# Editing a minibinder against a Phaeodactylibacter protein

The target was a T9SS type A sorting domain-containing protein from Phaeodactylibacter, possibly just one domain of it.

Target sequence: EPGTPPQLALFPNPARDFINFELRGARPAPDGVFRILDAQGRLLQSIPAREAPGTVVVPVQDWAAGAYVVQYLEGGQLRAAEQFLKVE

Starting binder: MESAEEILKRIEREAEELEVAAKLADLVSRTLRLMEESAGVPRKEAMKVFMSIAEEKGLPVQNMQLWSPEENKETMREFLAWARKQLEKR

Co-folded model of the target and the binder:
Amino acid sequence: EPGTPPQLALFPNPARDFINFELRGARPAPDGVFRILDAQGRLLQSIPAREAPGTVVVPVQDWAAGAYVVQYLEGGQLRAAEQFLKVE
Amino acid sequence: MESAEEILKRIEREAEELEVAAKLADLVSRTLRLMEESAGVPRKEAMKVFMSIAEEKGLPVQNMQLWSPEENKETMREFLAWARKQLEKR
Repeated sequence: EPGTPPQLALFPNPARDFINFELRGARPAPDGVFRILDAQGRLLQSIPAREAPGTVVVPVQDWAAGAYVVQYLEGGQLRAAEQFLKVE
Repeated sequence: MESAEEILKRIEREAEELEVAAKLADLVSRTLRLMEESAGVPRKEAMKVFMSIAEEKGLPVQNMQLWSPEENKETMREFLAWARKQLEKR
């Protein structure tokens, strides 16, 4: 197939204890960064892609229930984003 | 219907080959559910036990994907030993 744009796969969704995510359709760039934001747009975590060669695993049990966004950026440019729901 | 002991034994077998962090998270979540449903341990309390085991080993709890397969197995084995003791109290 011609190139597929990079996609973030998040699981499970809804999340209770952990959120796992990985980039599919492309390998993360060496300067890539994953970001997790809450519903207010506050940055909760920033993970260099070089520290995440496969699936990123983040414990979320203590996070407030609600919507969260995972972003993947290269050189400060957003390349992929997906939302998950944290439940109690 | 699978008994709590059968569920735990299956988790223990799966924990013997822990190469990827996402599988570890899956097994932890299944153990948390087992503790809540069958041992009366709230998920939050059981999670704190898991996290304490990892912290005692000096592992980066916010970046579990950095753990080695050996670290995954050791941490999970200790957590499952704790879980088994909780079931035995019932």

Every structure and outcome here was computed, and none comes from an assay.

## Round 1: N72I

We began with N72I, and predicted binding moved downward. Neither asparagine nor isoleucine at this spot on the binder's helix 4 made steady contact with the target, so the interface offered no explanation. The starting design remained the incumbent, our best so far.

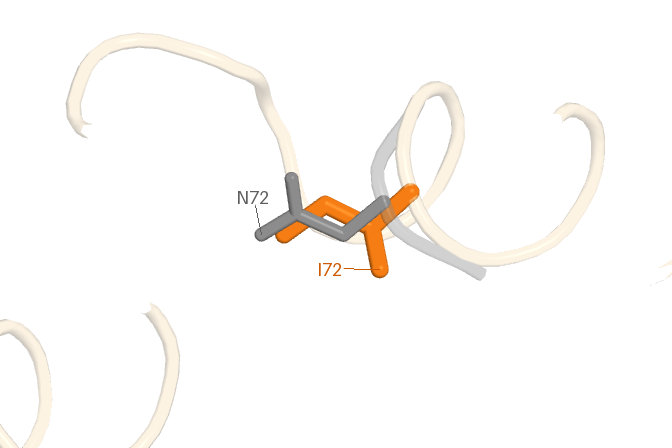
N72I, with no target residue near enough to draw; close-ups show old side chains gray, new ones orange and target residues blue. In every panel, a dashed line is a polar contact in that particular model; the text goes by what most predictions agree on, which may be fewer bonds.

## Round 2: R43T, K44R and M64Q

With R43T, K44R and M64Q, the modelled grip was far worse. On helix 3, the binder's R43 and K44 had formed salt bridges with target D17 and D62, while its loop residue M64 had lain against target F18 and V57. The variant found no reliable pose, so we could not apportion blame, and the incumbent stayed.

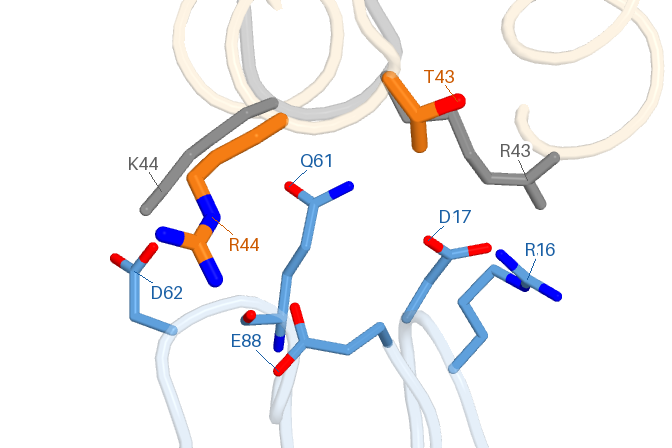
R43T and K44R, overlaid on the earlier pose, near target R16, D17, Q61, D62 and E88.

## Round 3: M47V

For M47V, the computed verdict was strongly unfavorable. From helix 3, methionine had reached target D17, F18 and Q61. With valine, the binder could not be placed confidently, perhaps because a short, branched side chain cannot fill that space. We kept methionine.

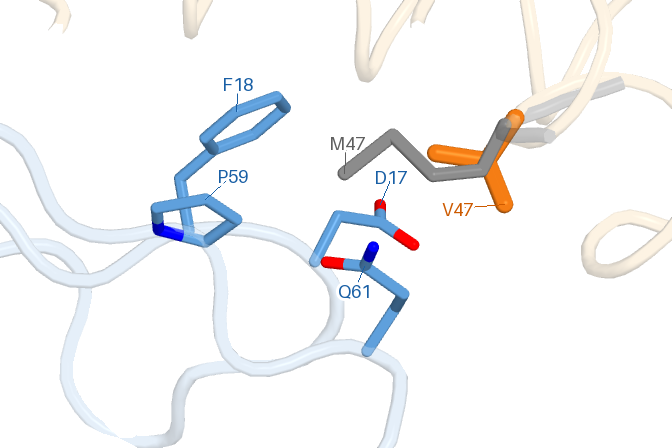
M47V beside target D17, F18, P59 and Q61.

## Round 4: A25M, Q62A and M64N

With A25M, Q62A and M64N, predicted binding weakened sharply. Binder A25, on helix 2, and M64 had both touched target F18, and binder Q62 had made a backbone hydrogen bond with target Q45. No convincing pose emerged. Crowding F18 or losing a greasy partner for it might explain that, but no edit was isolated, and none was kept.

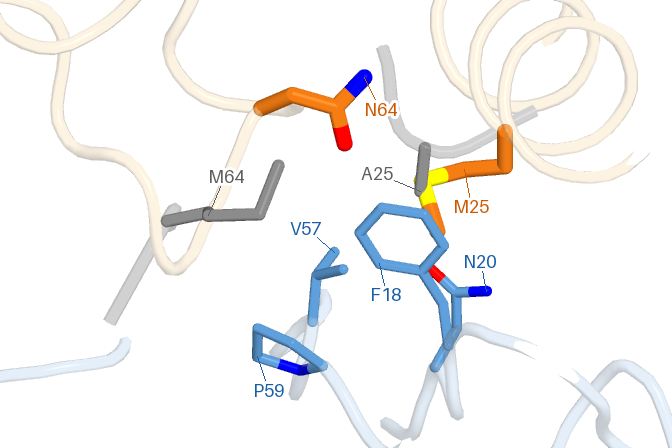
A25M and M64N near target F18, N20, V57 and P59.

## Round 5: A22M

A22M sent predicted binding downward. This helix 2 alanine had only grazed target F11, N20, T55 and V57. Methionine settled against F11, but apparently that extra contact did not pay for accommodating a long, flexible side chain. The incumbent stood.

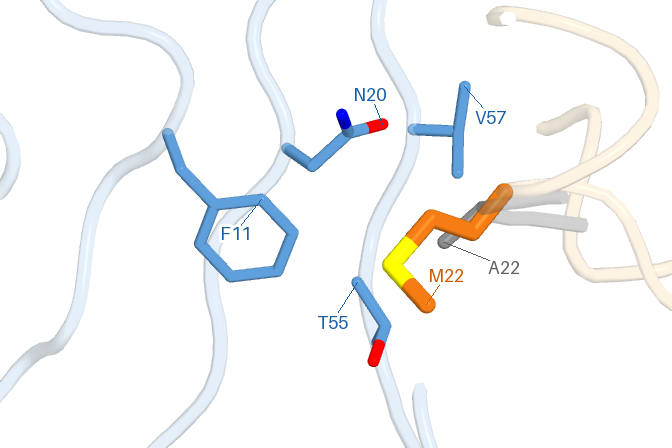
A22M among target F11, N20, T55 and V57.

## Round 6: Q65S

With Q65S, the binder gripped worse in the model. The loop glutamine had hydrogen-bonded to the backbone of target E51 and V57 and rested on V56. Serine, probably too short, merely brushed them. Binder M64 gained a backbone hydrogen bond to target V57, but the edit was dropped.

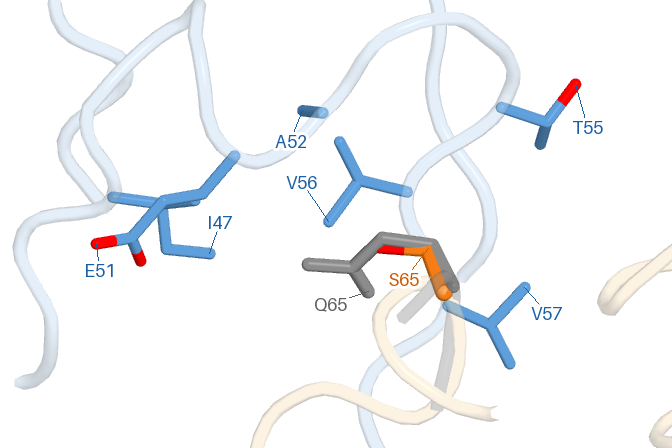
Q65S near target E51, A52, T55, V56 and V57.

## Round 7: R43K

The predicted verdict on R43K was unfavorable. Lysine preserved the salt bridge to target D17, but lost the packing against target R16 and the backbone hydrogen bond with Q61. Arginine's flat tip can stack even against another arginine, so charge alone was probably insufficient. R43 stayed.

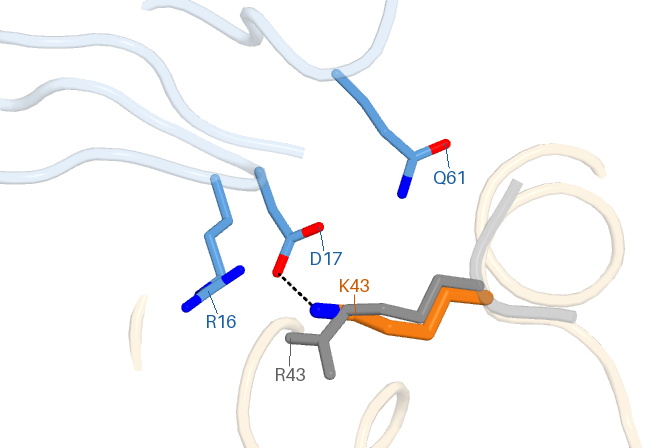
R43K beside target R16, D17 and Q61.

## Round 8: Q65T

With Q65T, computed binding weakened. Threonine hydrogen-bonded to the backbone of target T55 and V57, and binder M64 again bonded to V57. Yet glutamine's link to E51 and packing on V56 were gone, as with serine, suggesting that reach mattered. We retained glutamine.

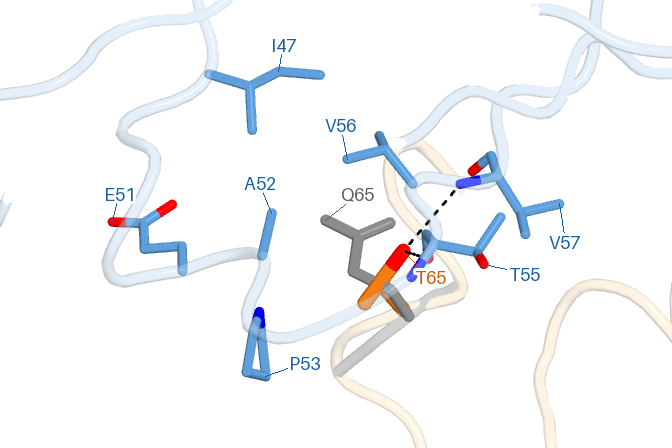
Q65T near target E51, T55, V56 and V57.

## Round 9: A22P

A22P moved predicted binding steeply upward. Where alanine had hardly touched the target, proline nestled against T55 and V57. Its compact ring plausibly supplied nonpolar surface without methionine's flexibility, and may have stiffened the binder's backbone. This became the incumbent.

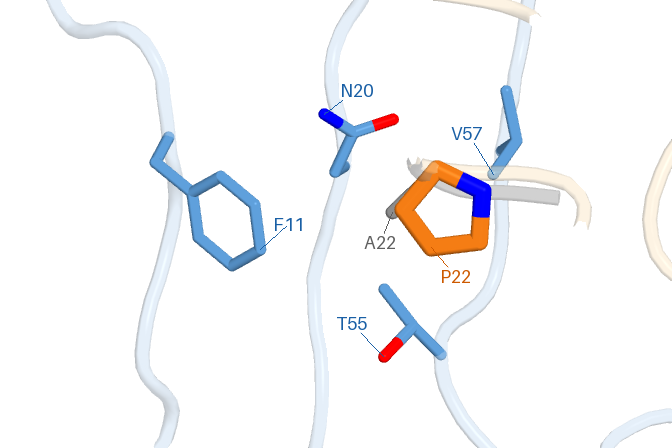
A22P among target F11, N20, T55 and V57.

## Round 10: P22K, Q62E and Q65R

With P22K, Q62E and Q65R, the predicted grip was much worse. Charged side chains replaced the proline lying on target T55 and V57, the glutamine bonded to Q45, and the glutamine contacting V56 and V57. No dependable pose remained to separate their effects, so the incumbent held.

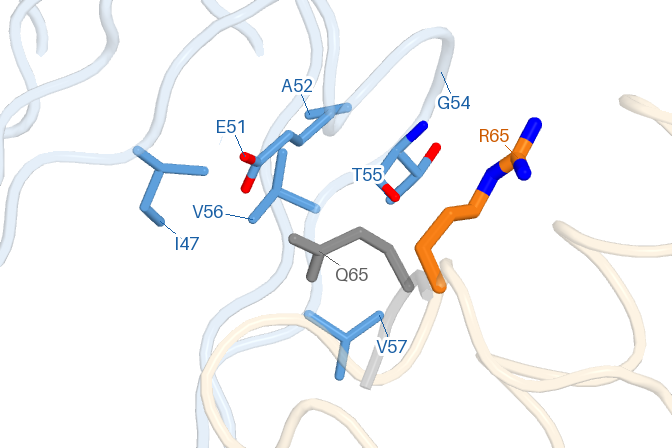
Q65R near target I47, E51, T55, V56 and V57.

## Round 11: R33Q, M47F and N63K

For R33Q, M47F and N63K, the computed verdict was favorable. Phenylalanine kept methionine's contacts with target F18 and Q61 and added P59, as a broad nonpolar ring might. Binder position 33, on helix 2, had no steady contact either way, and loop position 63 went from skimming target Q45 and I47 to skimming E51.

Binder V61 replaced M51 against target P59, while binder R43 and Q62 lost their backbone hydrogen bonds. Phenylalanine was a plausible contributor, but was never tested alone. All three edits entered the incumbent.

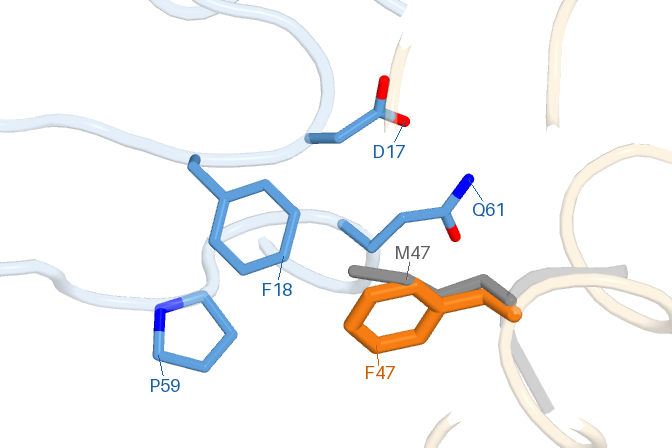
M47F beside target D17, F18, P59 and Q61.

## Round 12: V28S, K73R and M76A

With V28S, K73R and M76A, predicted binding improved. Serine on helix 2 touched target F18 just as valine had, and neither helix 4 position made steady contact before or after. Binder F50 now met F18, perhaps given room by the smaller serine, while binder V61 left target P59. The credit remained shared, and all three were carried forward.

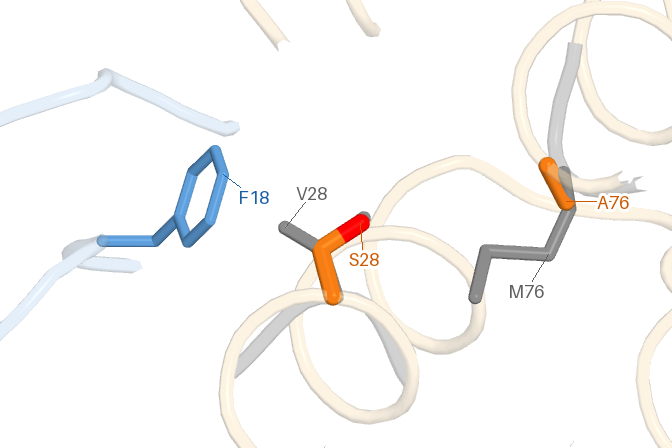
V28S and M76A, shown with target F18.

## Round 13: R43K, F47H and Q65M

R43K, F47H and Q65M drove predicted binding steeply downward, leaving no trustworthy pose. The original residues had contacted target R16 and D17; F18, P59 and Q61; and E51 and V56, respectively. Histidine is smaller and more polar than phenylalanine, and methionine lacks glutamine's amide, but R43K had already hurt alone. We kept none.

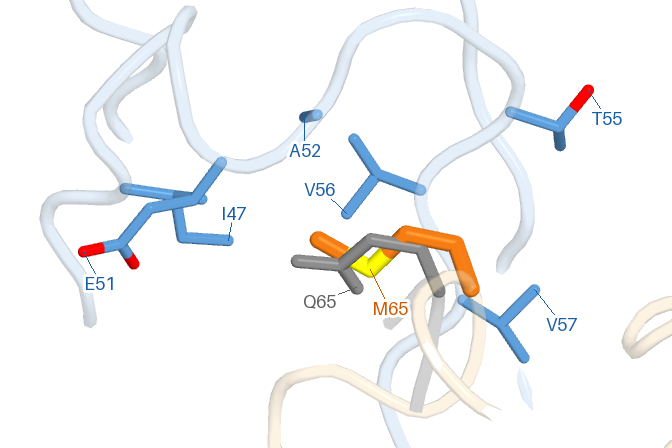
Q65M near target I47, E51, V56 and V57.

## Round 14: S29R, F47Y and Q65I

With S29R, F47Y and Q65I, the modelled grip was far worse, and the binder's placement became uncertain. The edits replaced a helix 2 serine hydrogen-bonded to target D17, added a hydroxyl to the ring against F18, and removed the amide bonded to E51. Any could have been responsible, and the incumbent stayed.

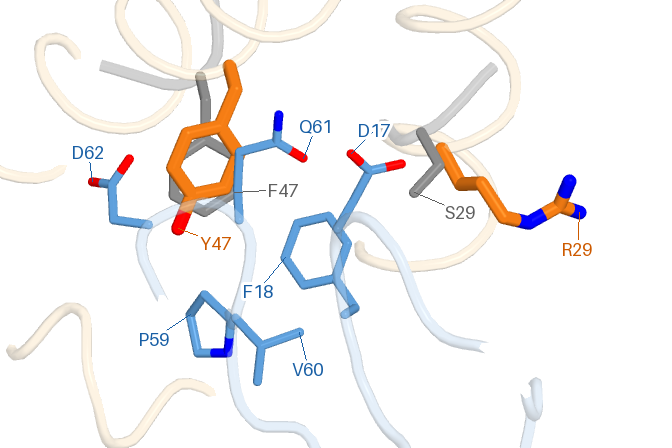
F47Y and S29R near target D17, F18, P59 and Q61.

## Round 15: S29K

The predicted verdict on S29K was unfavorable. Serine had hydrogen-bonded to target D17, whereas lysine, despite its complementary charge, scarcely reached into contact. A short donor seemed to fit this spot better than a long cation, so serine remained.

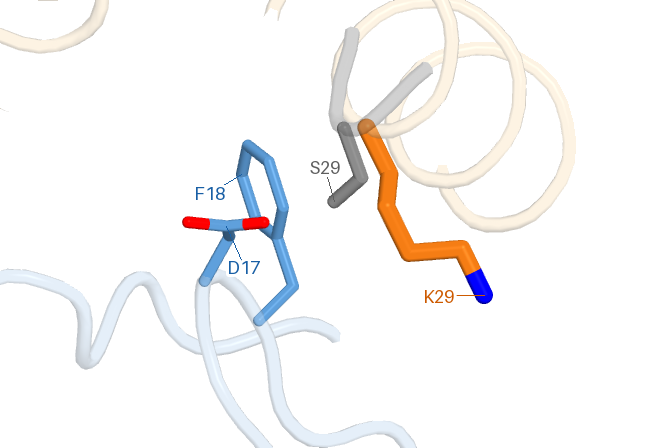
S29K beside target D17 and F18.

## Round 16: L32Q, F50L and K63P

With L32Q, F50L and K63P, predicted binding weakened greatly. Binder positions 32, on helix 2, and 50, on helix 3, slipped from packing against target D17 and F18, respectively, to glancing contact. Proline touched target I47 and V56 but gave up the salt bridge K63 had by then formed with E51. Binder M64 gained a backbone bond to target V57, while R43 lost its bridge to D17. The losses apparently outweighed the gains, and the incumbent held.

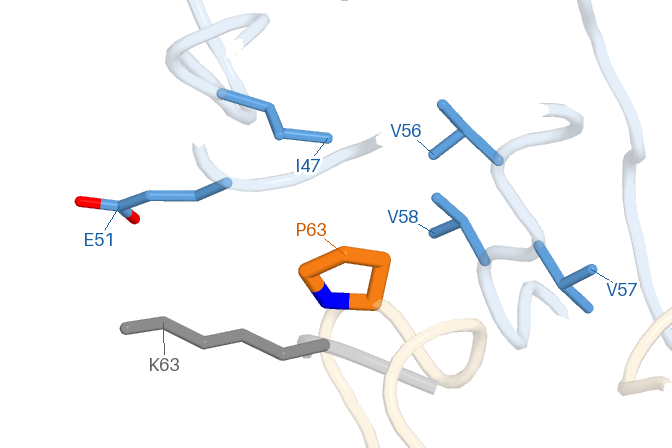
K63P near target I47, E51, V56, V57 and V58.

## What this target wants from a binder

The best design came from round 12 and carried A22P, V28S, R33Q, M47F, N63K, K73R and M76A. It had a confidently modelled interface and was predicted to bind far better than the start.

Final binder: MESAEEILKRIEREAEELEVAPKLADLSSRTLQLMEESAGVPRKEAFKVFMSIAEEKGLPVQKMQLWSPEENRETAREFLAWARKQLEKR

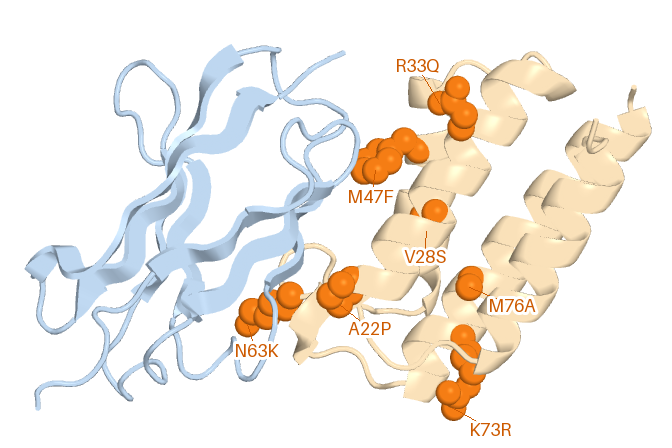
The final complex, target pale blue and binder pale orange, with side chains that differ from the start as orange spheres.

The predictions favored surrounding the target's strand residue F18 with small side chains at binder positions 25 and 28 and large nonpolar ones at 47, 50 and 64, though much of that evidence came from combined edits. Proline at binder 22, against target T55 and V57, gave the clearest single gain, with A21 alongside.

Around target D17, they favored arginine at binder 43 and serine at 29, with L32 packing nearby. At target E51 and V56, they favored glutamine at binder 65, accompanied by K63's salt bridge and L66 against E51 and P53.

They argued against long side chains at binder 22, valine at 47, short replacements at 65, and lysine at 29 or 43. Near D17, the right charge was apparently no substitute for the right shape.